Researcher: The target is a MarR-family DNA-binding transcriptional regulator from Bacteroidota. The site is mostly helical, with a few loop residues, and the binder is a nanobody, numbered sequentially.

Target: MSEDFLIEMGYAGLTGRLKRLSDAFMYQTRDFYREHDSEIEPNWHMIFLLLQKNETMTVTEIADALQLSHPAIVKLINKMKKRGYINSNLDPKDNRRYNLVLSQKAKKELPVLEAYWEAGNKALEEMLEHNTLLLEQLEQLEARMAEADFKTRMDKLLINE

Starting nanobody: QVQLQESGGGLVQAGGSLRLSCAASGRTLDDFIVGWFRQAPGTEREFVAAIVWIIDRTYYADSVKGRFTISIDKAKNTVYLQMNSLKPEDTAVYYCAALDLSIKRGRYAYWGQGTQVTVSS

In silico complex, binder last:
């Protein structure tokens, strides 16, 4: 008998379990950073990787790459700029376009940050027993949501025969 | 608990090359990040390059990317900085530093004494 009601509920508990896991990973990762004297936030990780890979990007390009809203990315970028991890430069070809780059502070810290992120990757691989089943199921769910979003699917199921 | 000794500095003409060495003793560098930093008179010490032993990855400041190469000889417990296409702006005291990943404080705590690099114009 499970002591966890969300598990007992099957599909009815699924979205709750996903949120609970996401929140747990965010909180535990932030705890890890603070214990290691790092001021970064867990949700900055992908932005660091994008700017390292592409050297310069706009907010729109970052939002597209992460499939997140423009306002959500602006908020993250502004926090990272305030802490000195990102610099912005006005595009010489378009005075309304800002190009974002990693700062020298960020580049100095990247060796230690990537060591932390690699430890996190390996911890997750171990927790999943080195299989890809969860990744495959996430990919399938994401593909189905792209075909028709959750609201649309709910609406169809409420239609009278 | 780890001691670092730099060598290989000197005087070189602009456009020339030097190779700096950082020999470590006391402990192997397998749990460390090893970085090179430099400081010119009247300036703050700045990051140059780093290598993370366990993931075999290298990192470079923008000012040296494409010209400098950091590497490690694991058997000799030694990190190298190959400096090519040197410019007068590269003139500084170069420091090797190590960060111990096995402890919870992620800062460079072990420093060598430094080696002078002078690039004449």

Modeller: All structures and binding outcomes here are computed predictions, with no assay behind them. Each variant is compared with the parent, the best design so far.

Researcher: What does G106I do in the nanobody's CDR3?

Modeller: The starting design has no reliable pose, so Gly106 has no assignable partner. Predicted binding is weaker, though the variant is just as uncertainly placed and no contact explains it.

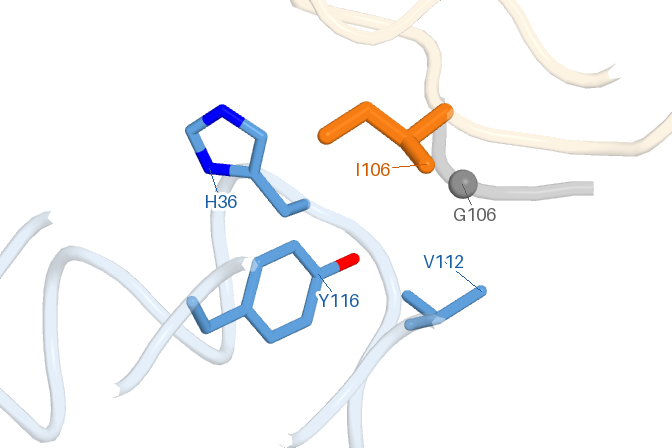
G106I near target His36, Val112 and Tyr116, with the old side chain gray, the new one orange and target residues blue. Dashes in these pictures mark polar contacts in a single prediction; the text goes by what most predictions agree on, which may be fewer bonds.

Researcher: And R105S, next door?

Modeller: Arg105 likewise has no defined contacts. Predicted binding is stronger, and this variant becomes the parent. A pose emerges, with Ser105 brushing target His36, Asp37 and Tyr116. A small side chain may let the loop settle.

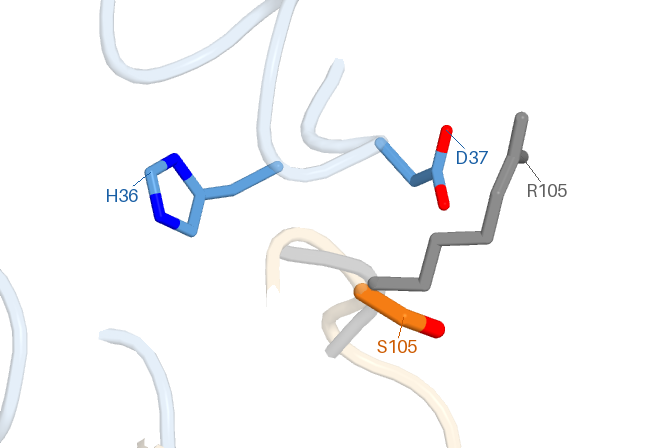
R105S with target His36 and Asp37.

Researcher: What about G106A with Y108I, both in CDR3?

Modeller: Gly106 forms a backbone-to-backbone hydrogen bond with target His36, and Tyr108 grazes target Pro111. The predicted effect is strongly negative. No dependable pose remains, and either substitution could be responsible.

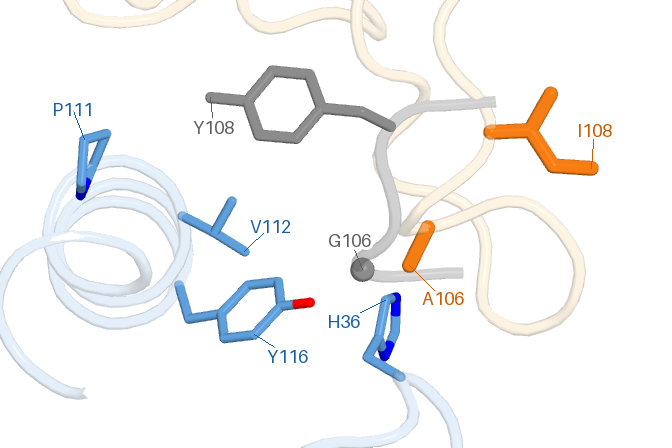
G106A and Y108I with target His36, Pro111, Val112 and Tyr116.

Researcher: Y59S in CDR2, plus R107N in CDR3?

Modeller: Tyr59 rests against target Leu110, Pro111 and Glu114, hydrogen-bonding to the glutamate, while Arg107 just reaches target Asp37. The modelled interaction gets much weaker, and the pose becomes uncertain. Losing a ring and a positive charge could each matter.

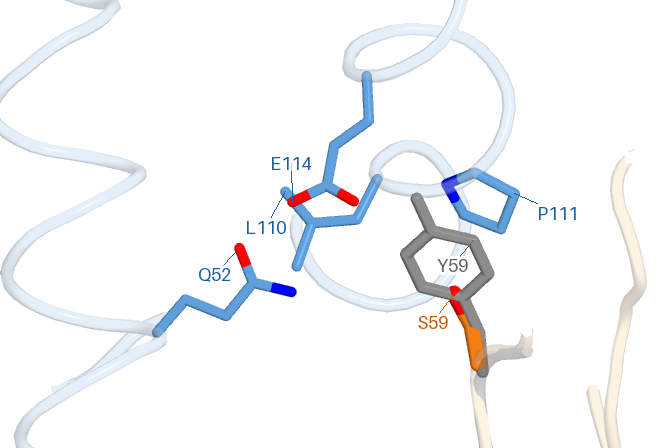
Y59S laid onto the parent's pose, with target Leu110, Pro111 and Glu114.

Researcher: How does Y108M fare alone?

Modeller: Tyr108 has only that light contact with target Pro111. The substitution is predicted to be very harmful, leaving no convincing pose. So slight a contact does not explain this; perhaps the ring supports CDR3's shape.

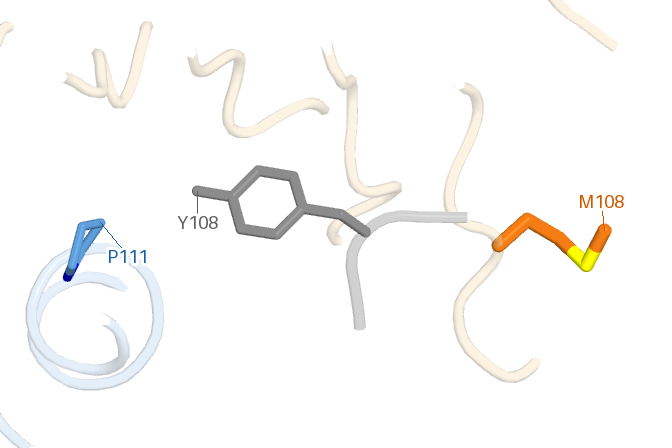
Y108M laid onto the parent's pose, with target Pro111.

Researcher: I33V in CDR1, together with G106P?

Modeller: Ile33 lies against target Pro111 and Val112, and Gly106 bonds to the target's His36 backbone. Predicted binding is about unchanged. Val33 keeps only Pro111, and Pro106, lacking an amide hydrogen, merely skims target His36, Val112 and Tyr116. New packing, of nanobody Ile55 on target Glu114 and nanobody Leu101 on target Val112, may compensate.

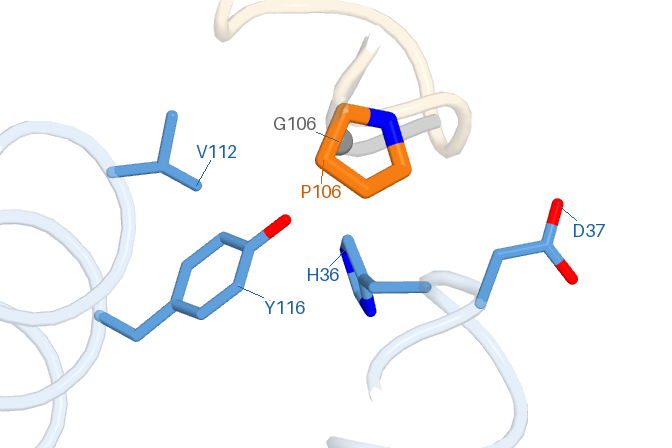
G106P with target His36, Asp37, Val112 and Tyr116.

Researcher: What happens with I103H in CDR3?

Modeller: Ile103 makes glancing contact with target His36. The predicted effect is negative. His103 touches the same residue just as lightly, so the contacts offer no reason.

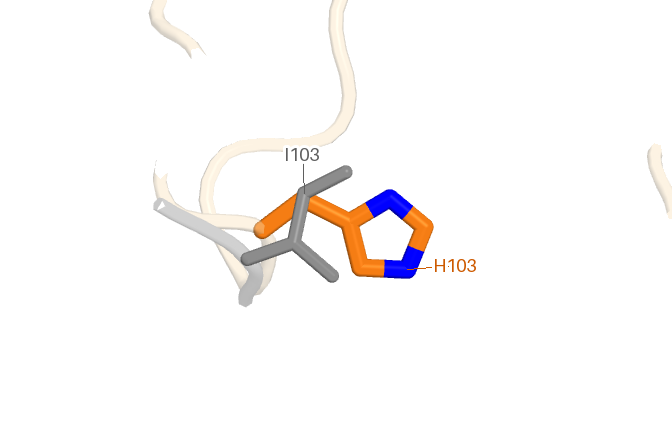
I103H, with no target residue close enough to draw.

Researcher: And R57K in CDR2?

Modeller: Arg57 forms a salt bridge with target Glu114. The substitution is predicted to be harmless, with no gain. Lys57 keeps the bridge, suggesting that either positive side chain serves, and the nanobody's Asp62 now meets target Lys107.

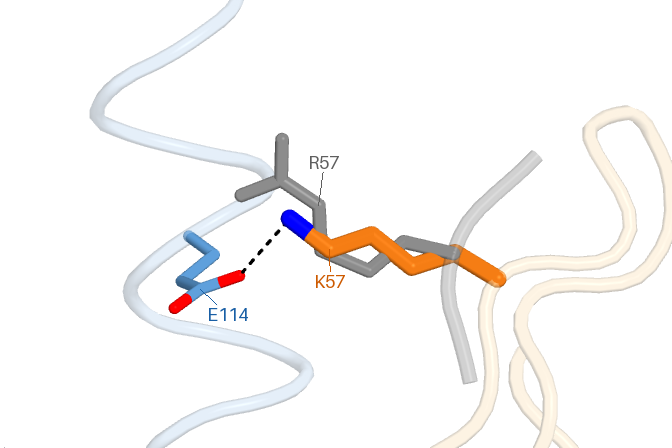
R57K with target Glu114.

Researcher: I55Y with Y59F, both in CDR2?

Modeller: Ile55 has no lasting partner, while Tyr59 covers target Leu110 and Pro111 and hydrogen-bonds to target Glu114. The modelled interaction holds level. Tyr55 hydrogen-bonds to target Lys122, and Phe59 keeps the packing without its bond. These may offset each other, or both may matter little.

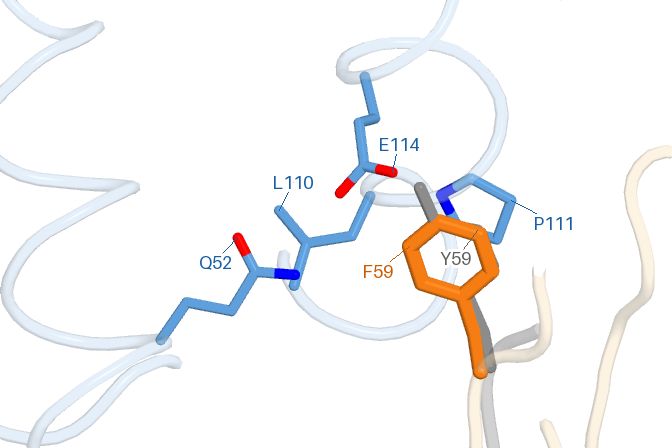
Y59F with target Leu110, Pro111 and Glu114.

Researcher: What of I33H with G106R?

Modeller: Ile33 sits on target Pro111 and Val112, and Gly106 pairs with the target's His36 backbone. Predicted binding is far weaker, with no trustworthy pose. Polar groups may suit this nonpolar patch poorly, though neither substitution is isolated.

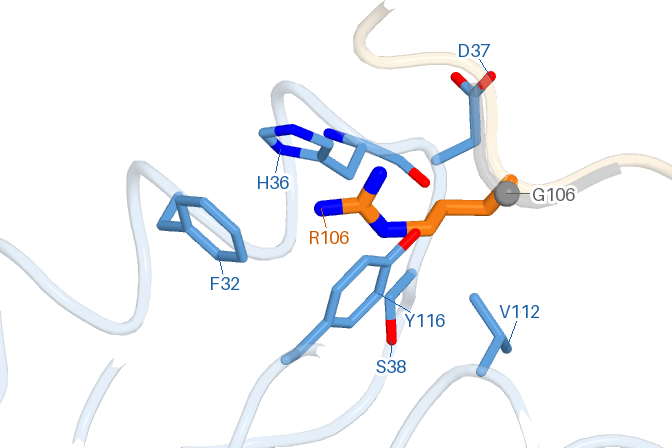
G106R laid onto the parent's pose, with target His36, Asp37, Val112 and Tyr116.

Researcher: R57M, combined with L101Y in CDR3?

Modeller: Arg57 bridges to target Glu114, and Leu101 leans on target Ala115. The pair is predicted to be very harmful, and the nanobody has no clear placement. Methionine cannot form the bridge and tyrosine may crowd the helix; either could account for it.

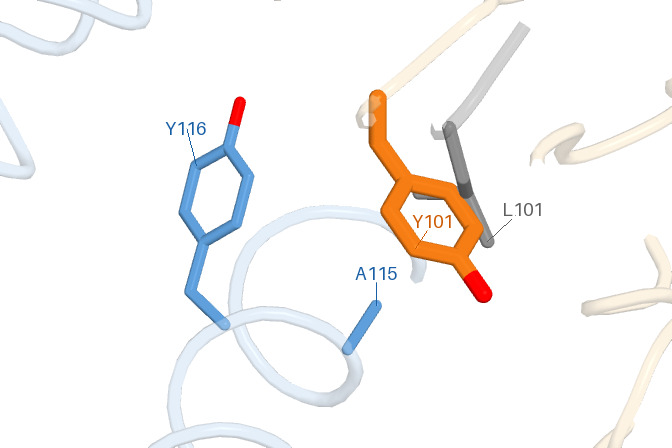
L101Y with target Ala115 and Tyr116.

Researcher: Does I54Y in CDR2 change anything?

Modeller: Ile54 has no consistent target contact. The predicted effect is neutral. Tyr54 only grazes target Ala115, probably too peripheral a contact to matter.

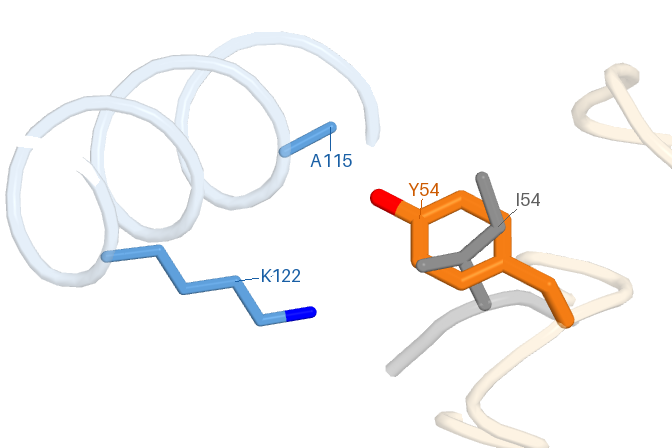
I54Y with target Ala115 and Lys122.

Researcher: And Y59F by itself?

Modeller: Tyr59 contacts target Leu110, Pro111 and Glu114, with a hydrogen bond to the last. Predicted binding stays about the same. Phe59 retains all three neighbours, so the hydroxyl appears dispensable.

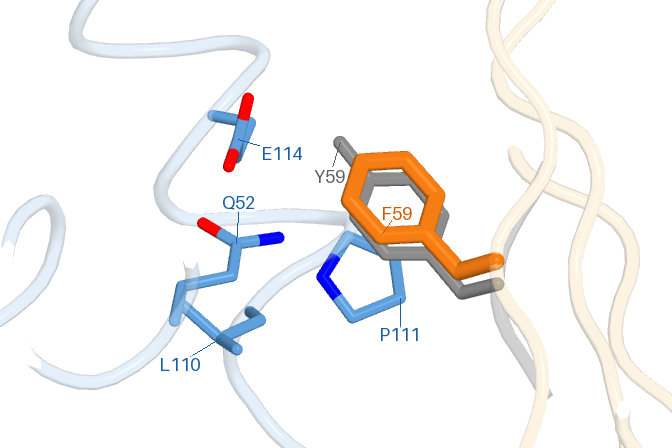
Y59F with target Leu110, Pro111 and Glu114.

Researcher: What does G106I do on the parent carrying Ser105?

Modeller: Here Gly106 has its backbone bond to target His36. The modelled interaction gets stronger, making this the new parent. Ile106 keeps the bond and nestles against target Asp37, Ser38, Glu109, Val112 and Leu113, while nanobody Arg57 gains a bridge to target Glu118. Isoleucine seems to fill space that glycine leaves empty. Since it is predicted to be harmful beside Arg105, the benefit likely depends on how the loop sits.

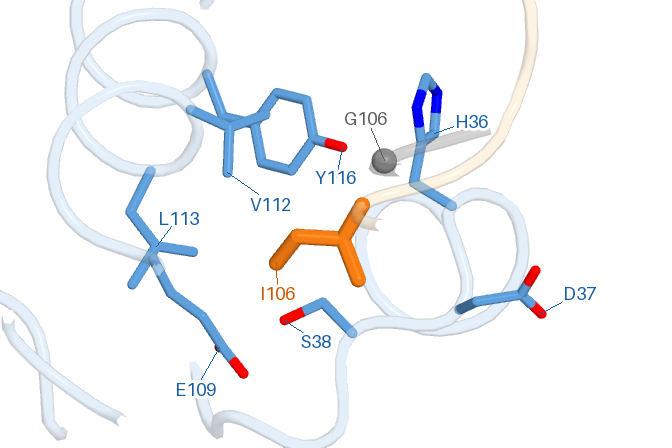
G106I with target His36, Asp37, Ser38, Glu109, Val112 and Leu113.

Researcher: S105K with I106P?

Modeller: Ser105 brushes target His36, Asp37 and Tyr116, and Ile106 has the packing and bond just described. Predicted binding is much weaker. Lys105 gains a salt bridge to target Asp37, but Pro106 loses the bond and most of the packing. Nanobody Val52 and Ile55 gain contacts, while framework Phe37 and Phe47 leave target Lys108 and the Glu118 bridge breaks. The losses apparently outweigh the gains.

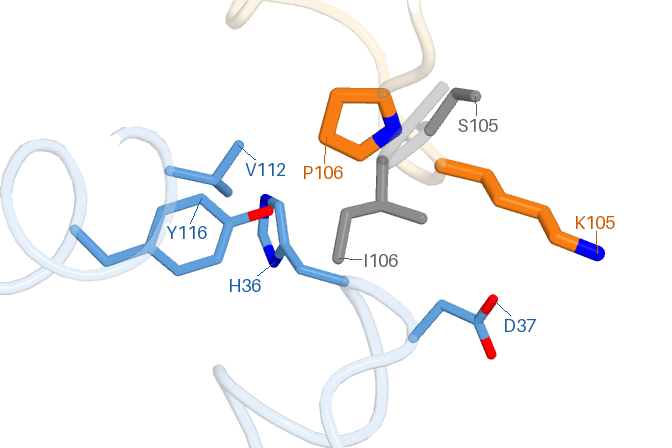
I106P and S105K, with the parent laid onto the new pose, near target His36, Asp37, Val112 and Tyr116.

Researcher: S105K with R107E?

Modeller: Ser105 has those light contacts, and in this parent Arg107 forms a salt bridge with target Asp37. The predicted effect is sharply negative, and no credible pose survives. Glu107 would plausibly repel the aspartate, though Lys105 may share the blame.

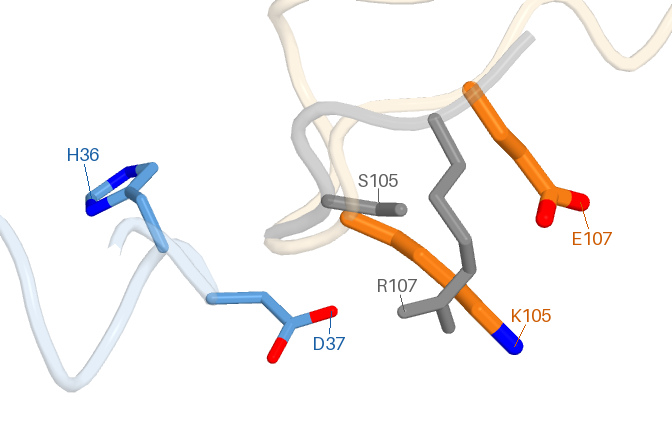
S105K and R107E with target His36 and Asp37.

Researcher: I33V with Y59F?

Modeller: Ile33 touches target Pro111 and Val112; Tyr59 touches target Leu110 and Pro111 and bonds to target Glu114. The pair is predicted to be helpful and is kept. Val33 holds both contacts, and Phe59 keeps Pro111 and Glu114. Nanobody Phe47 and Val52 now reach target Pro111, and Phe47 gains a backbone hydrogen bond to target Gln104, although the Glu118 bridge is lost. Slightly smaller side chains may allow closer seating, but neither earns separate credit.

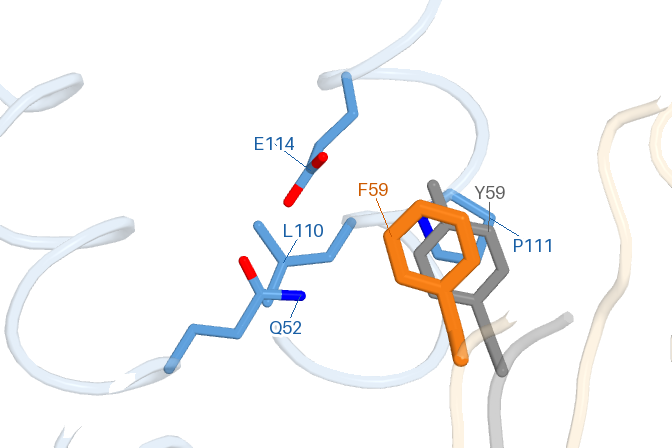
Y59F with target Leu110, Pro111 and Glu114.

Researcher: Which design is best overall?

Modeller: That variant, carrying I33V, Y59F, R105S and G106I. Its predicted binding is far stronger than the start's, with a moderately confident interface.

Final nanobody: QVQLQESGGGLVQAGGSLRLSCAASGRTLDDFVVGWFRQAPGTEREFVAAIVWIIDRTFYADSVKGRFTISIDKAKNTVYLQMNSLKPEDTAVYYCAALDLSIKSIRYAYWGQGTQVTVSS

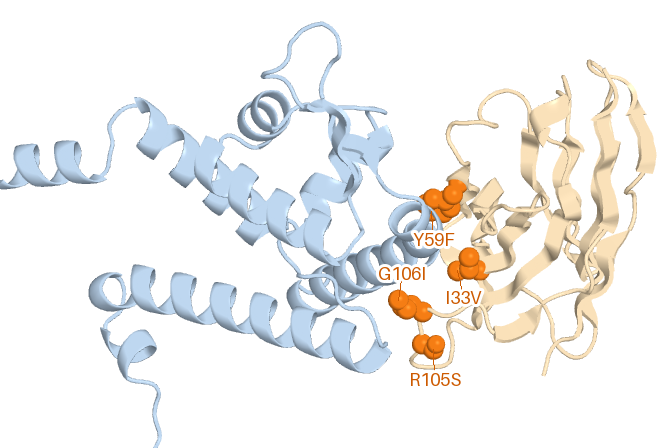
The final complex, target pale blue and nanobody pale orange, with side chains that differ from the start as orange spheres.

Researcher: What does this target want from a binder?

Modeller: The predictions favor nonpolar cover over target Pro111, Val112 and Ala115, supplied by nanobody Val33, Phe47, Ala50, Val52, Ile55, Phe59, Leu99 and Leu101. In CDR3 they favor a small residue at 105, tyrosine at 108, which contacts target Lys108, and isoleucine at 106, packing while its backbone bonds to target His36.

Complementary charges surround this patch: nanobody Arg57 pairs with target Glu114, nanobody Lys104 with target Glu35, nanobody Arg107 with target Asp37, and nanobody Asp62 with target Lys107, though Asp62 also lies near the target's like-charged Glu55.

The predictions argue against methionine at nanobody position 108 and histidine at 103. Less certainly, because those substitutions come in pairs, they discourage long positive side chains at 105 or 106, proline in place of Ile106, histidine at 33, tyrosine at 101, and removing the ring at 59 or the positive charge at 57 or 107.